# Reading a nanobody interface with a Rap1a immunity protein

A glutamate on one of the target's helices sits where the nanobody's CDR2 loop meets it, hydrogen-bonded to serines and pressed against a phenylalanine. The target is a Rap1a immunity protein domain-containing protein from Enterobacteriaceae, and the binder is a 122-residue nanobody (VHH). Every structure and outcome here is a model's prediction, untested by experiment.

Target sequence: MSADRFAKAWLSKTNERERIKANMYLLGVVDASEGTAWCKGRPFLPNTLHEFLYSRFANLSKQQGDERASKIIIDGMKELRPCKKESDK

Starting nanobody: QVQLVETGGGLVQAGGSLRLSCAASGNISAFNSMGWYRQAPGKQRELVAAIFLSGSIYYADSVQGRFTISRDNAKNAVYLQMNSLTPEDTAVYFCNANWRYGGPSSGKYGYWGQGTQVTVSS

A model of the two together, with the target as the first chain:
């Protein structure tokens, strides 16, 4: 879904049903991208992920609003849990 | 307009310590998060530490136990105490801040300082 649609649902203060649906979308994106975009085996930070992504969806530019929400979510996971390969061995 | 000013960078020997400061100019009263990123030559910028409005703190695995982030709300400043430095910590360190809602940005994902160089010699 677009980042703008996701942000409207996920940050809604009045529509719990929309917040729940958006949170399930987020968890699905995180699960599906494990091992390719971010790395399994490191401690997952559930509250940190929500806090880290909050400002990104709260402050979307017009161009960012038209991007896929999954891209912004994956960008955040890459920063919090990068897949850094051991190339020095 | 809000500007972030990093101070405290410099040259230090391995095993040494530095304290970075990031002060915001202007009237910033409601950042959702503030944090530190670093970029070594030829590498992508990486998240080092962040402190959130809730008081929650994040550290990258590579700095856990050696670096401490703290926030002084009265001064609208964030600090990074860096202990037990190694040459691998050599980078330009950038302060990043994100408005809670509707704030302008100086780059992708929030406001960014100009950076301060940290060089750790062996």
């Amino acid at each position: 879904m677009s980042a703008d649609r996701f942000a409207k649902a996920w940050l809604s203060k009045t529509n719990e049903r929309e917040r729940i649906k958006a949170n399930m979308y987020l968890l699905g994106v995180v699960d599906a991208s494990e091992g390719t975009a971010w790395c399994k085996g490191r401690p997952f930070l559930p509250n940190t992920l929500h806090e880290f992504l909050y400002s990104r969806f709260a402050n979307l530019s017009k161009q960012q609003g038209d991007e896929r929400a999954s891209k912004i979510i994956i960008d955040g996971m890459k920063e919090l849990r990068p897949c850094k390969k051991e190339s020095d061995k | 307009q809000v500007q972030l000013v990093e101070t405290g960078g410099g040259l230090v020997q391995a095993g040494g310590s530095l304290r970075l400061s990031c002060a915001a100019s202007g009237n910033i009263s409601a950042f959702n998060s503030m944090g530190w990123y670093r970029q070594a030559p030829g590498k992508q910028r990486e998240l080092v530490a962040a402190i959130f409005l809730s008081g929650s703190i994040y550290y990258a695995d590579s700095v856990q136990g050696r670096f401490t982030i703290s926030r002084d709300n009265a001064k609208n400043a964030v600090y990074l105490q860096m202990n037990s430095l190694t040459p691998e910590d050599t980078a330009v360190y950038f302060c990043n801040a994100n408005w809670r809602y509707g704030g302008p940005s100086s780059g992708k994902y929030g406001y960014w300082g100009q950076g301060t160089q940290v060089t750790v010699s062996s």

Numbering runs sequentially along each chain and follows no antibody scheme. Each mutant is built on, and compared with, the working design, meaning the best one so far. Changes are always in the binder.

## 1. Y109L

In CDR3, binder Y109 packs against target R56 and I72 and hydrogen-bonds to D75. How does Y109L fare against the working design?

Prediction: It fares far worse, and no reliable bound arrangement emerges. Leucine is shorter and has no polar tip, so it probably cannot replace tyrosine's combination of packing and hydrogen bonding.

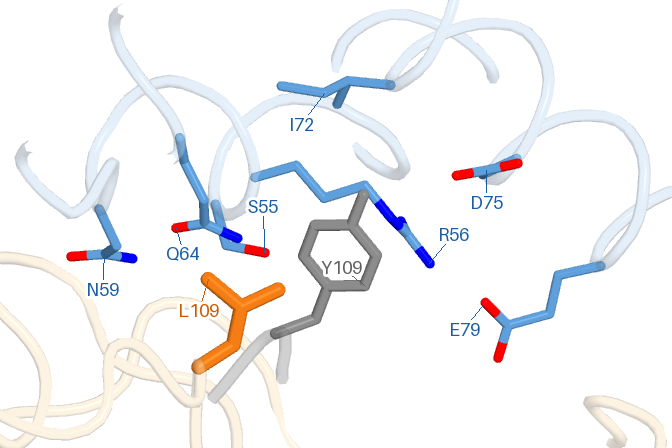
Y109L near target R56, I72 and D75, with the old side chain gray, the new one orange and target residues blue. The close-ups each come from a single predicted structure, whose polar contacts are dashed; the text goes by what most predictions agree on, which may be fewer bonds.

## 2. N32V+F52H

Binder N32, in CDR1, rests on target Y54 and hydrogen-bonds to S55. Binder F52, in CDR2, lies against target E51 and the target's own F52. Does N32V+F52H weaken or strengthen binding?

Prediction: It weakens binding sharply, leaving the complex uncertain. Valine's side chain cannot hydrogen-bond, and histidine is smaller and more polar than phenylalanine. Either could be responsible.

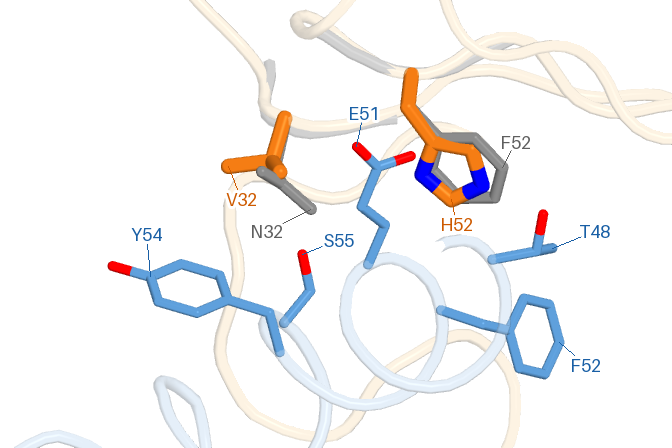
N32V+F52H laid onto the earlier design's pose, near target E51, F52, Y54 and S55.

## 3. N32F+N98Q

Binder N32 and the CDR3 residue N98 both touch target S55. What verdict does N32F+N98Q earn?

Prediction: Strongly unfavourable, with no convincing placement on the target. Both side chains grow, which may crowd the helix around S55, though their effects cannot be separated.

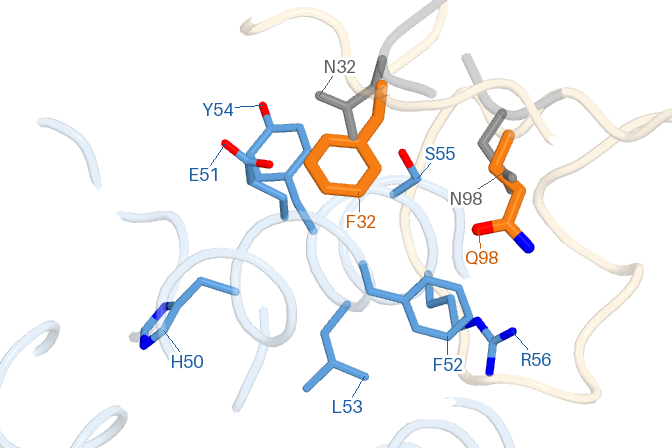
N32F+N98Q laid onto the earlier design's pose, near target Y54, S55 and R56.

## 4. F52I

The ring of binder F52 covers target E51 and F52. If only mutants that improve binding are worth making, does F52I qualify?

Prediction: It does not; binding falls steeply and the docking becomes unreliable. Isoleucine is also hydrophobic, so this lone change suggests that the ring's size and flat shape matter.

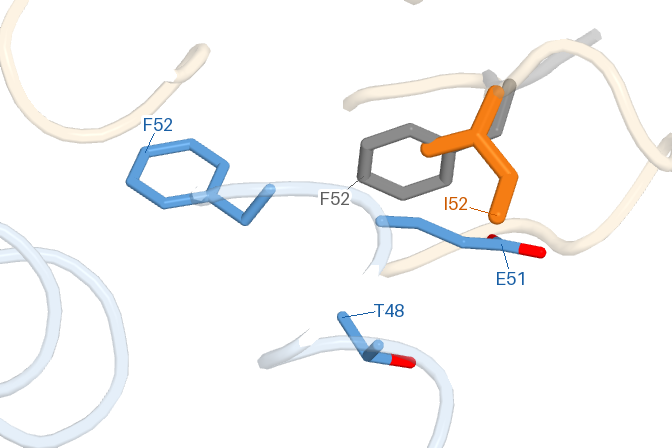
F52I laid onto the earlier design's pose, near target T48, E51 and F52.

## 5. N32L+R100F

Binder N32 contacts target Y54 and S55, while R100 in CDR3 only grazes Y54, A58 and N59. Is N32L+R100F deleterious?

Prediction: Yes, severely, and the model settles on no clear complex. Both changes replace polar groups with hydrophobic ones, but the earlier contacts do not reveal which does the harm.

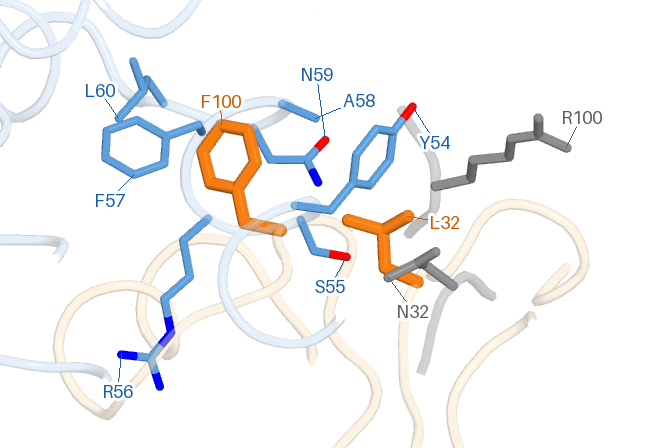
N32L+R100F laid onto the earlier design's pose, near target Y54, S55, A58 and N59.

## 6. Y58V

In CDR2, binder Y58 packs on target L80 and hydrogen-bonds to its backbone and to R81. With Y58V, is binding expected to drop?

Prediction: Yes, it drops. V58 touches target T48 and L80 but loses the hydrogen bonds. Binder L47, Y59 and D61 gain contacts with target L80, R81 and G41, respectively, while the salt bridges from binder D61 to target R42 and binder K108 to target D75 disappear. Valine may be too small to fill the ring's place.

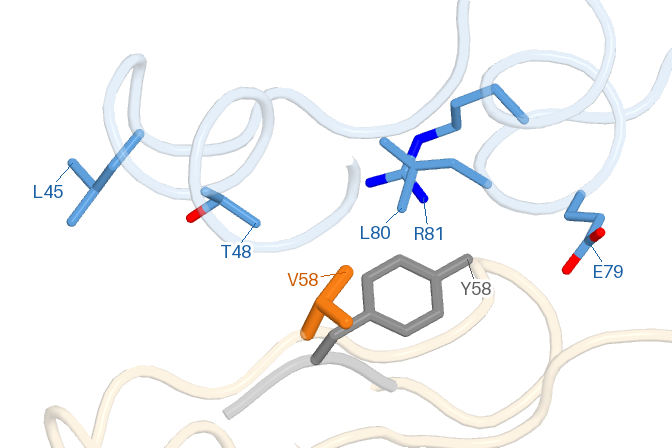
Y58V near target T48, L80 and R81.

## 7. N32K+F52R

Binder N32 and F52 meet the target helix carrying E51, F52, Y54 and S55. How does N32K+F52R compare with the working design?

Prediction: It fares much worse, with no trustworthy binding geometry. A positive charge near target E51 looks attractive, but long, flexible side chains may be poor substitutes for the original close fit.

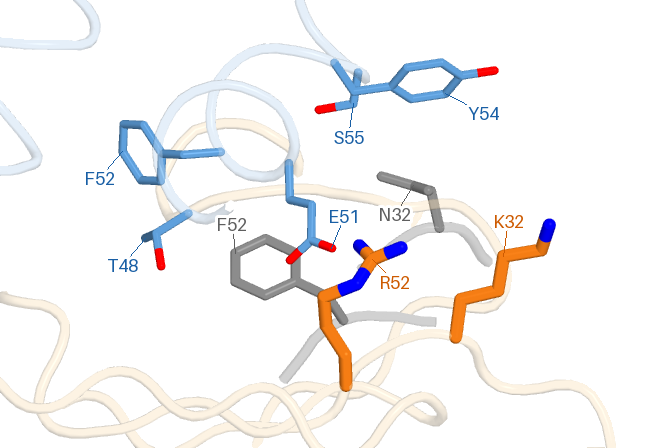
N32K+F52R near target E51, F52, Y54 and S55.

## 8. R100L+Y109F

Binder R100 hardly reaches the target, whereas Y109 packs on target R56 and I72 and bonds to D75. Does R100L+Y109F strengthen or weaken binding?

Prediction: It weakens binding greatly, and the bound position is unresolved. Phenylalanine keeps the ring but lacks the hydroxyl, hinting that the bond to D75 matters. R100L could also be to blame.

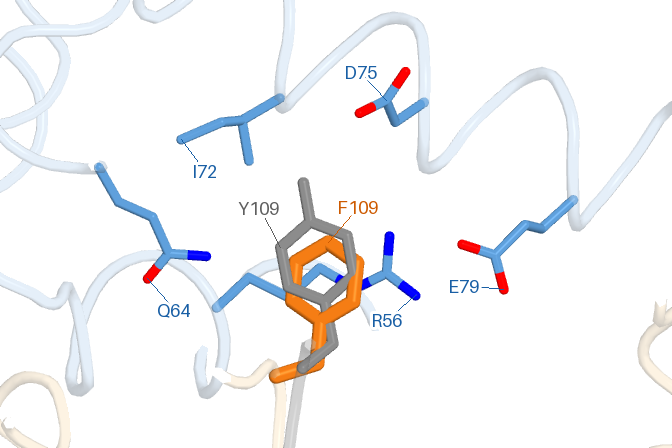
Y109F, from R100L+Y109F, laid onto the earlier design's pose near target R56, I72 and D75.

## 9. F52K+G102Y

Binder F52 packs on target E51 and F52, and G102 in CDR3 hydrogen-bonds through its backbone to N59. What is the verdict on F52K+G102Y?

Prediction: Very unfavourable; no dependable complex forms. Lysine removes a ring that already appears important, and tyrosine may restrict a backbone shape that glycine allows.

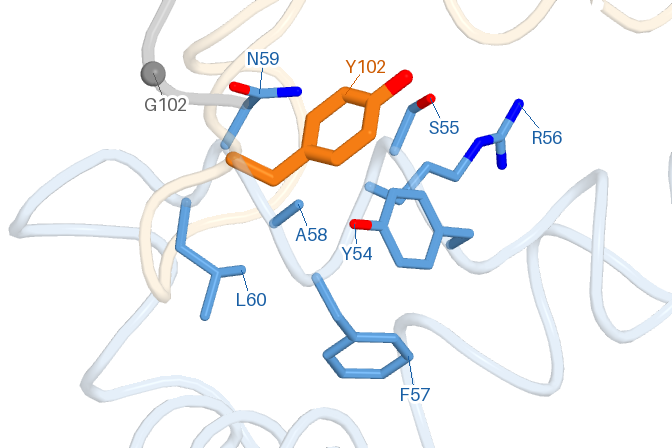
G102Y, from F52K+G102Y, laid onto the earlier design's pose near target A58, N59 and L60.

## 10. N98G

Binder N98 rests against target S55. On a budget reserved for improved binders, does N98G make the cut?

Prediction: No; binding declines drastically and the placement is uncertain. Removing the side chain probably leaves a gap at S55, and glycine may also loosen the base of CDR3.

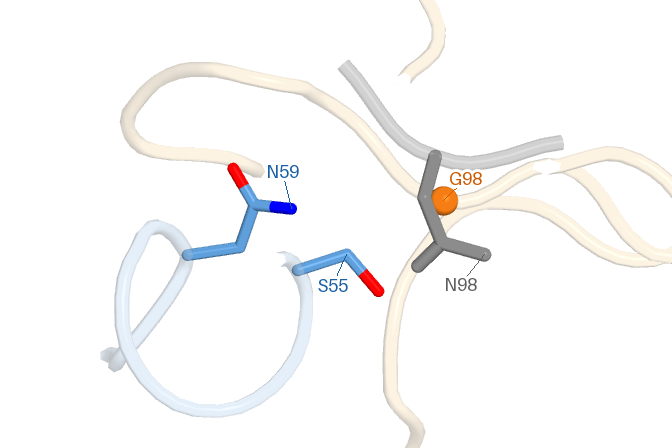
N98G near target S55 and N59.

## 11. Y58F+W99L

Binder Y58 packs on target L80 and bonds to its backbone and to R81. The backbone of W99, in CDR3, bonds to target S55 and N59. Does Y58F+W99L harm binding?

Prediction: No, it is advantageous, and this becomes the working design. F58 packs on target T48, L80 and R81, while L99 keeps the backbone bond to N59. Binder N32 gains packing on S55, although binder D61 loses its salt bridge and G103 its bond to N59. Set beside Y58V, this suggests that position 58 needs its ring more than its hydroxyl, but neither change can claim the gain alone.

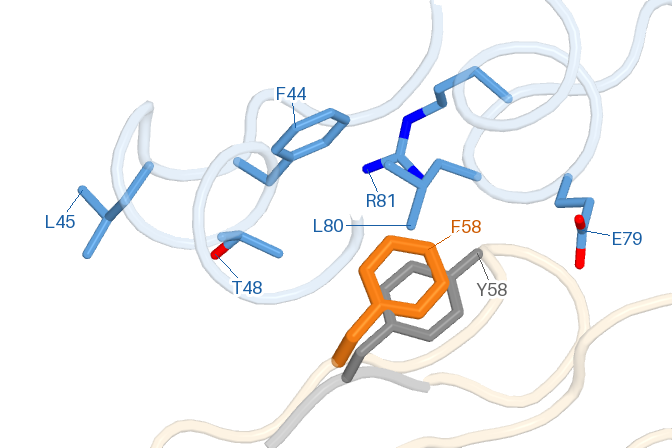
Y58F, from Y58F+W99L, near target T48, L80 and R81.

## 12. L99F+G107F

In CDR3, binder L99 bonds through its backbone to target N59, and G107 just brushes Q64. Should binding fall with L99F+G107F?

Prediction: Yes, by a wide margin. The new residues keep those same contacts, but the nanobody shifts, and binder N32 and N98 stop packing on target S55. Since position 99 previously accommodated tryptophan, bulk at 107 is a plausible cause, though it is not tested alone.

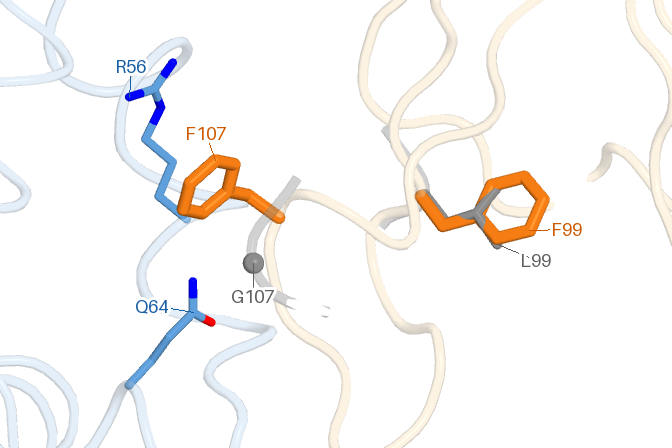
L99F+G107F near target R56 and Q64.

## 13. F58W+Y101L

Binder F58 sits against target T48, L80 and R81, while Y101 in CDR3 makes only glancing contact with N59. How does F58W+Y101L fare?

Prediction: Far worse, without a credible bound arrangement. Tryptophan may be too large for the space beside L80, or Y101 may help to shape its loop.

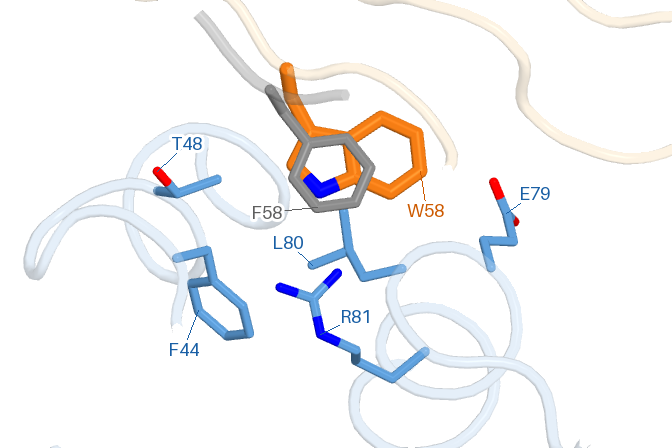
F58W, from F58W+Y101L, near target T48, L80 and R81.

## 14. S56N+P104G

In CDR2, binder S56 hydrogen-bonds to target E51. P104, in CDR3, has no lasting contact with the target. Does S56N+P104G weaken or strengthen binding?

Prediction: It strengthens binding, and both changes carry forward. N56 bonds to target T48 as well as E51, plausibly because its amide reaches farther than serine's hydroxyl. G104 stays off the target, but binder G103 regains its backbone bond to N59, perhaps through a more flexible loop. Either change may contribute.

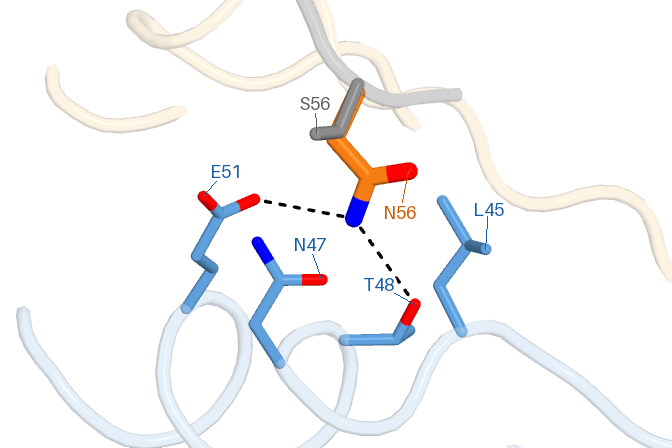
S56N, from S56N+P104G, near target T48 and E51.

## 15. N32W

In the working design, binder N32 bonds to the backbone of target E51 and packs on Y54 and S55. What verdict does N32W deserve?

Prediction: Favourable; binding rises, and W32 joins the working design. It keeps those contacts and adds packing on E51. Tryptophan offers both a broad ring and a hydrogen-bond donor, which probably suits this helix face. None of the earlier replacements here offers both, although all came paired with other changes.

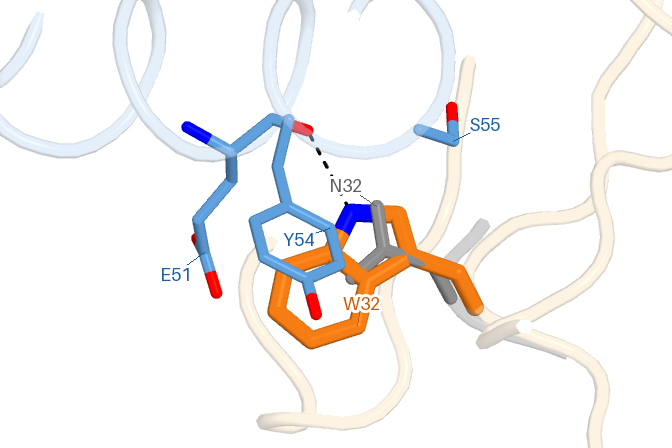
N32W near target E51, Y54 and S55.

## 16. W32N+G110N

Binder W32 covers target E51, Y54 and S55 and bonds to the E51 backbone. G110, in CDR3, makes no consistent contact. If only improvements count, does W32N+G110N qualify?

Prediction: It does not; binding is about level, so the working design stays. N32 only skims the helix, and N110 stays off the target. Binder N98 leaves target S55, and L99 and G103 lose their bonds to N59. In exchange, binder L99 bonds to target S55, R100 packs on Y54 and F58 reaches F44. These gains may offset the losses, so W32 appears helpful but not essential.

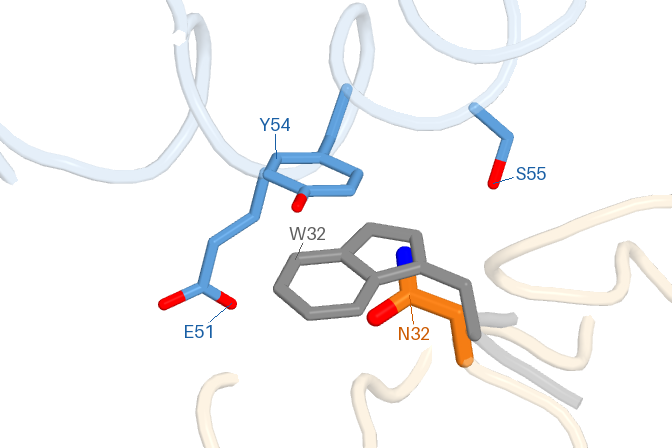
W32N, from W32N+G110N, near target E51, Y54 and S55.

## 17. G103L+Y109R

The backbone of binder G103 bonds to target N59, and Y109 contacts R56, I72 and D75. Is G103L+Y109R detrimental?

Prediction: Yes, binding is worse. L103 scarcely meets N59. R109 forms a salt bridge with target E79 and still packs on R56, but it puts like charges together there and gives up I72 and D75. Binder W32 also loses its packing on S55. The new salt bridge apparently cannot make up for the combined losses.

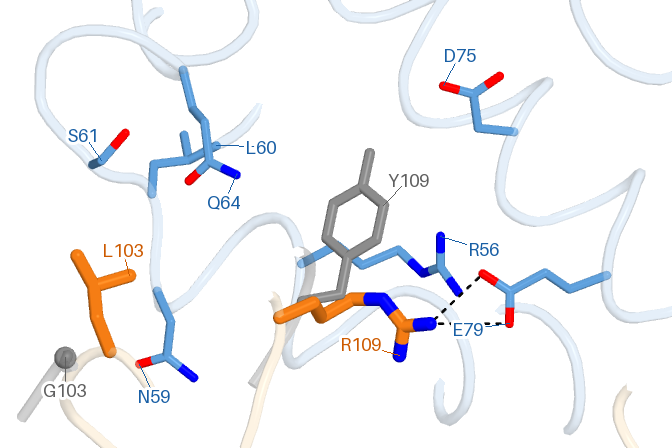
G103L+Y109R near target R56, N59, D75 and E79.

## 18. W32N+N98R

Binder W32 lies across target E51, Y54 and S55, and N98 also touches S55. Suppose W32N+N98R is introduced: does binding drop?

Prediction: Yes, steeply. N32 retains only its packing on Y54, and binder G103 loses its bond to N59. R98 still touches S55 but brings a positive charge close to target R56. Because W32N is tolerated in mutant 16, N98R is the likelier cause, perhaps through both bulk and repulsion.

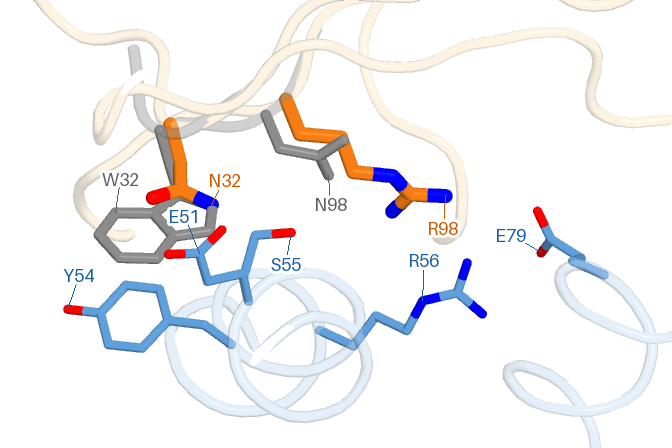
W32N+N98R near target Y54, S55 and R56.

## 19. N98Y+G103D

Binder N98 packs on target S55, and the G103 backbone bonds to N59. How does N98Y+G103D compare with the working design?

Prediction: It fares far worse. Y98 keeps contact with S55, but D103 only grazes N59. Binder W32 loses its packing on S55 and L99 its bond to N59, while F58 picks up target F44. A larger residue at 98, the loss of glycine at 103, or both may push CDR3 out of register.

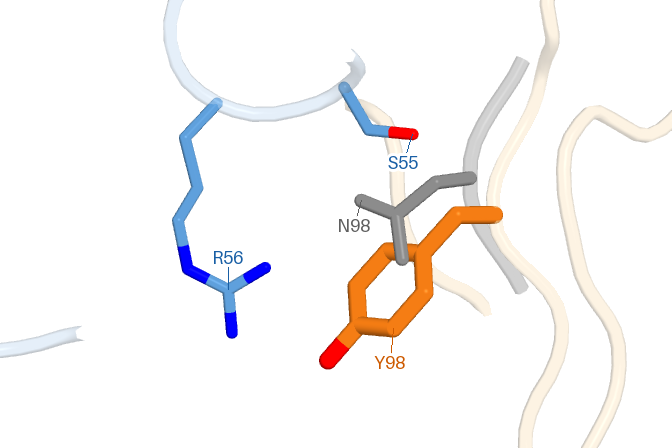
N98Y, from N98Y+G103D, near target S55 and R56.

## What this target wants from a binder

The best design overall is mutant 15, which carries N32W+S56N+Y58F+W99L+P104G. It is predicted to bind far better than the starting nanobody, and its interface is modelled with confidence.

Final nanobody: QVQLVETGGGLVQAGGSLRLSCAASGNISAFWSMGWYRQAPGKQRELVAAIFLSGNIFYADSVQGRFTISRDNAKNAVYLQMNSLTPEDTAVYFCNANLRYGGGSSGKYGYWGQGTQVTVSS

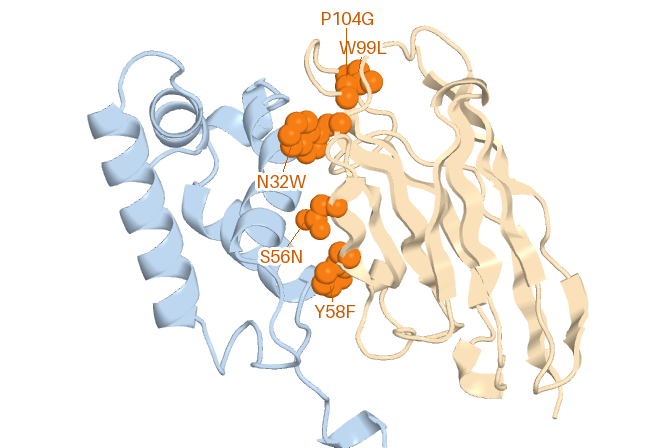
The final complex, with the target pale blue, the binder pale orange and the side chains that differ from the start shown as orange spheres.

Around target E51, the predictions favour rings supported by neutral hydrogen-bond donors. Binder F52 packs on target E51 and F52, while binder S54 and N56 bond to E51, with N56 also reaching T48. Binder W32 covers target E51, Y54 and S55, though asparagine can serve there in some settings. At binder position 58, a phenylalanine-sized ring appears to suit target T48 and L80.

Along CDR3, the predictions favour keeping the compact N98 against target S55, with L99 and G103 presenting their backbones to N59. Binder Y109 supplies a ring for target R56 and I72 and a hydroxyl for D75, which also forms a salt bridge with binder K108. In the framework, binder Y37 bonds to target E79 and L47 packs on target F52 and E79, but neither position is varied.

The predictions argue against replacing binder F52, N98 or Y109, and against shrinking position 58. With less certainty, because the changes come in pairs, they also disfavour tryptophan at 58, side chains on glycines 102, 103 and 107, and added positive charge beside target R56.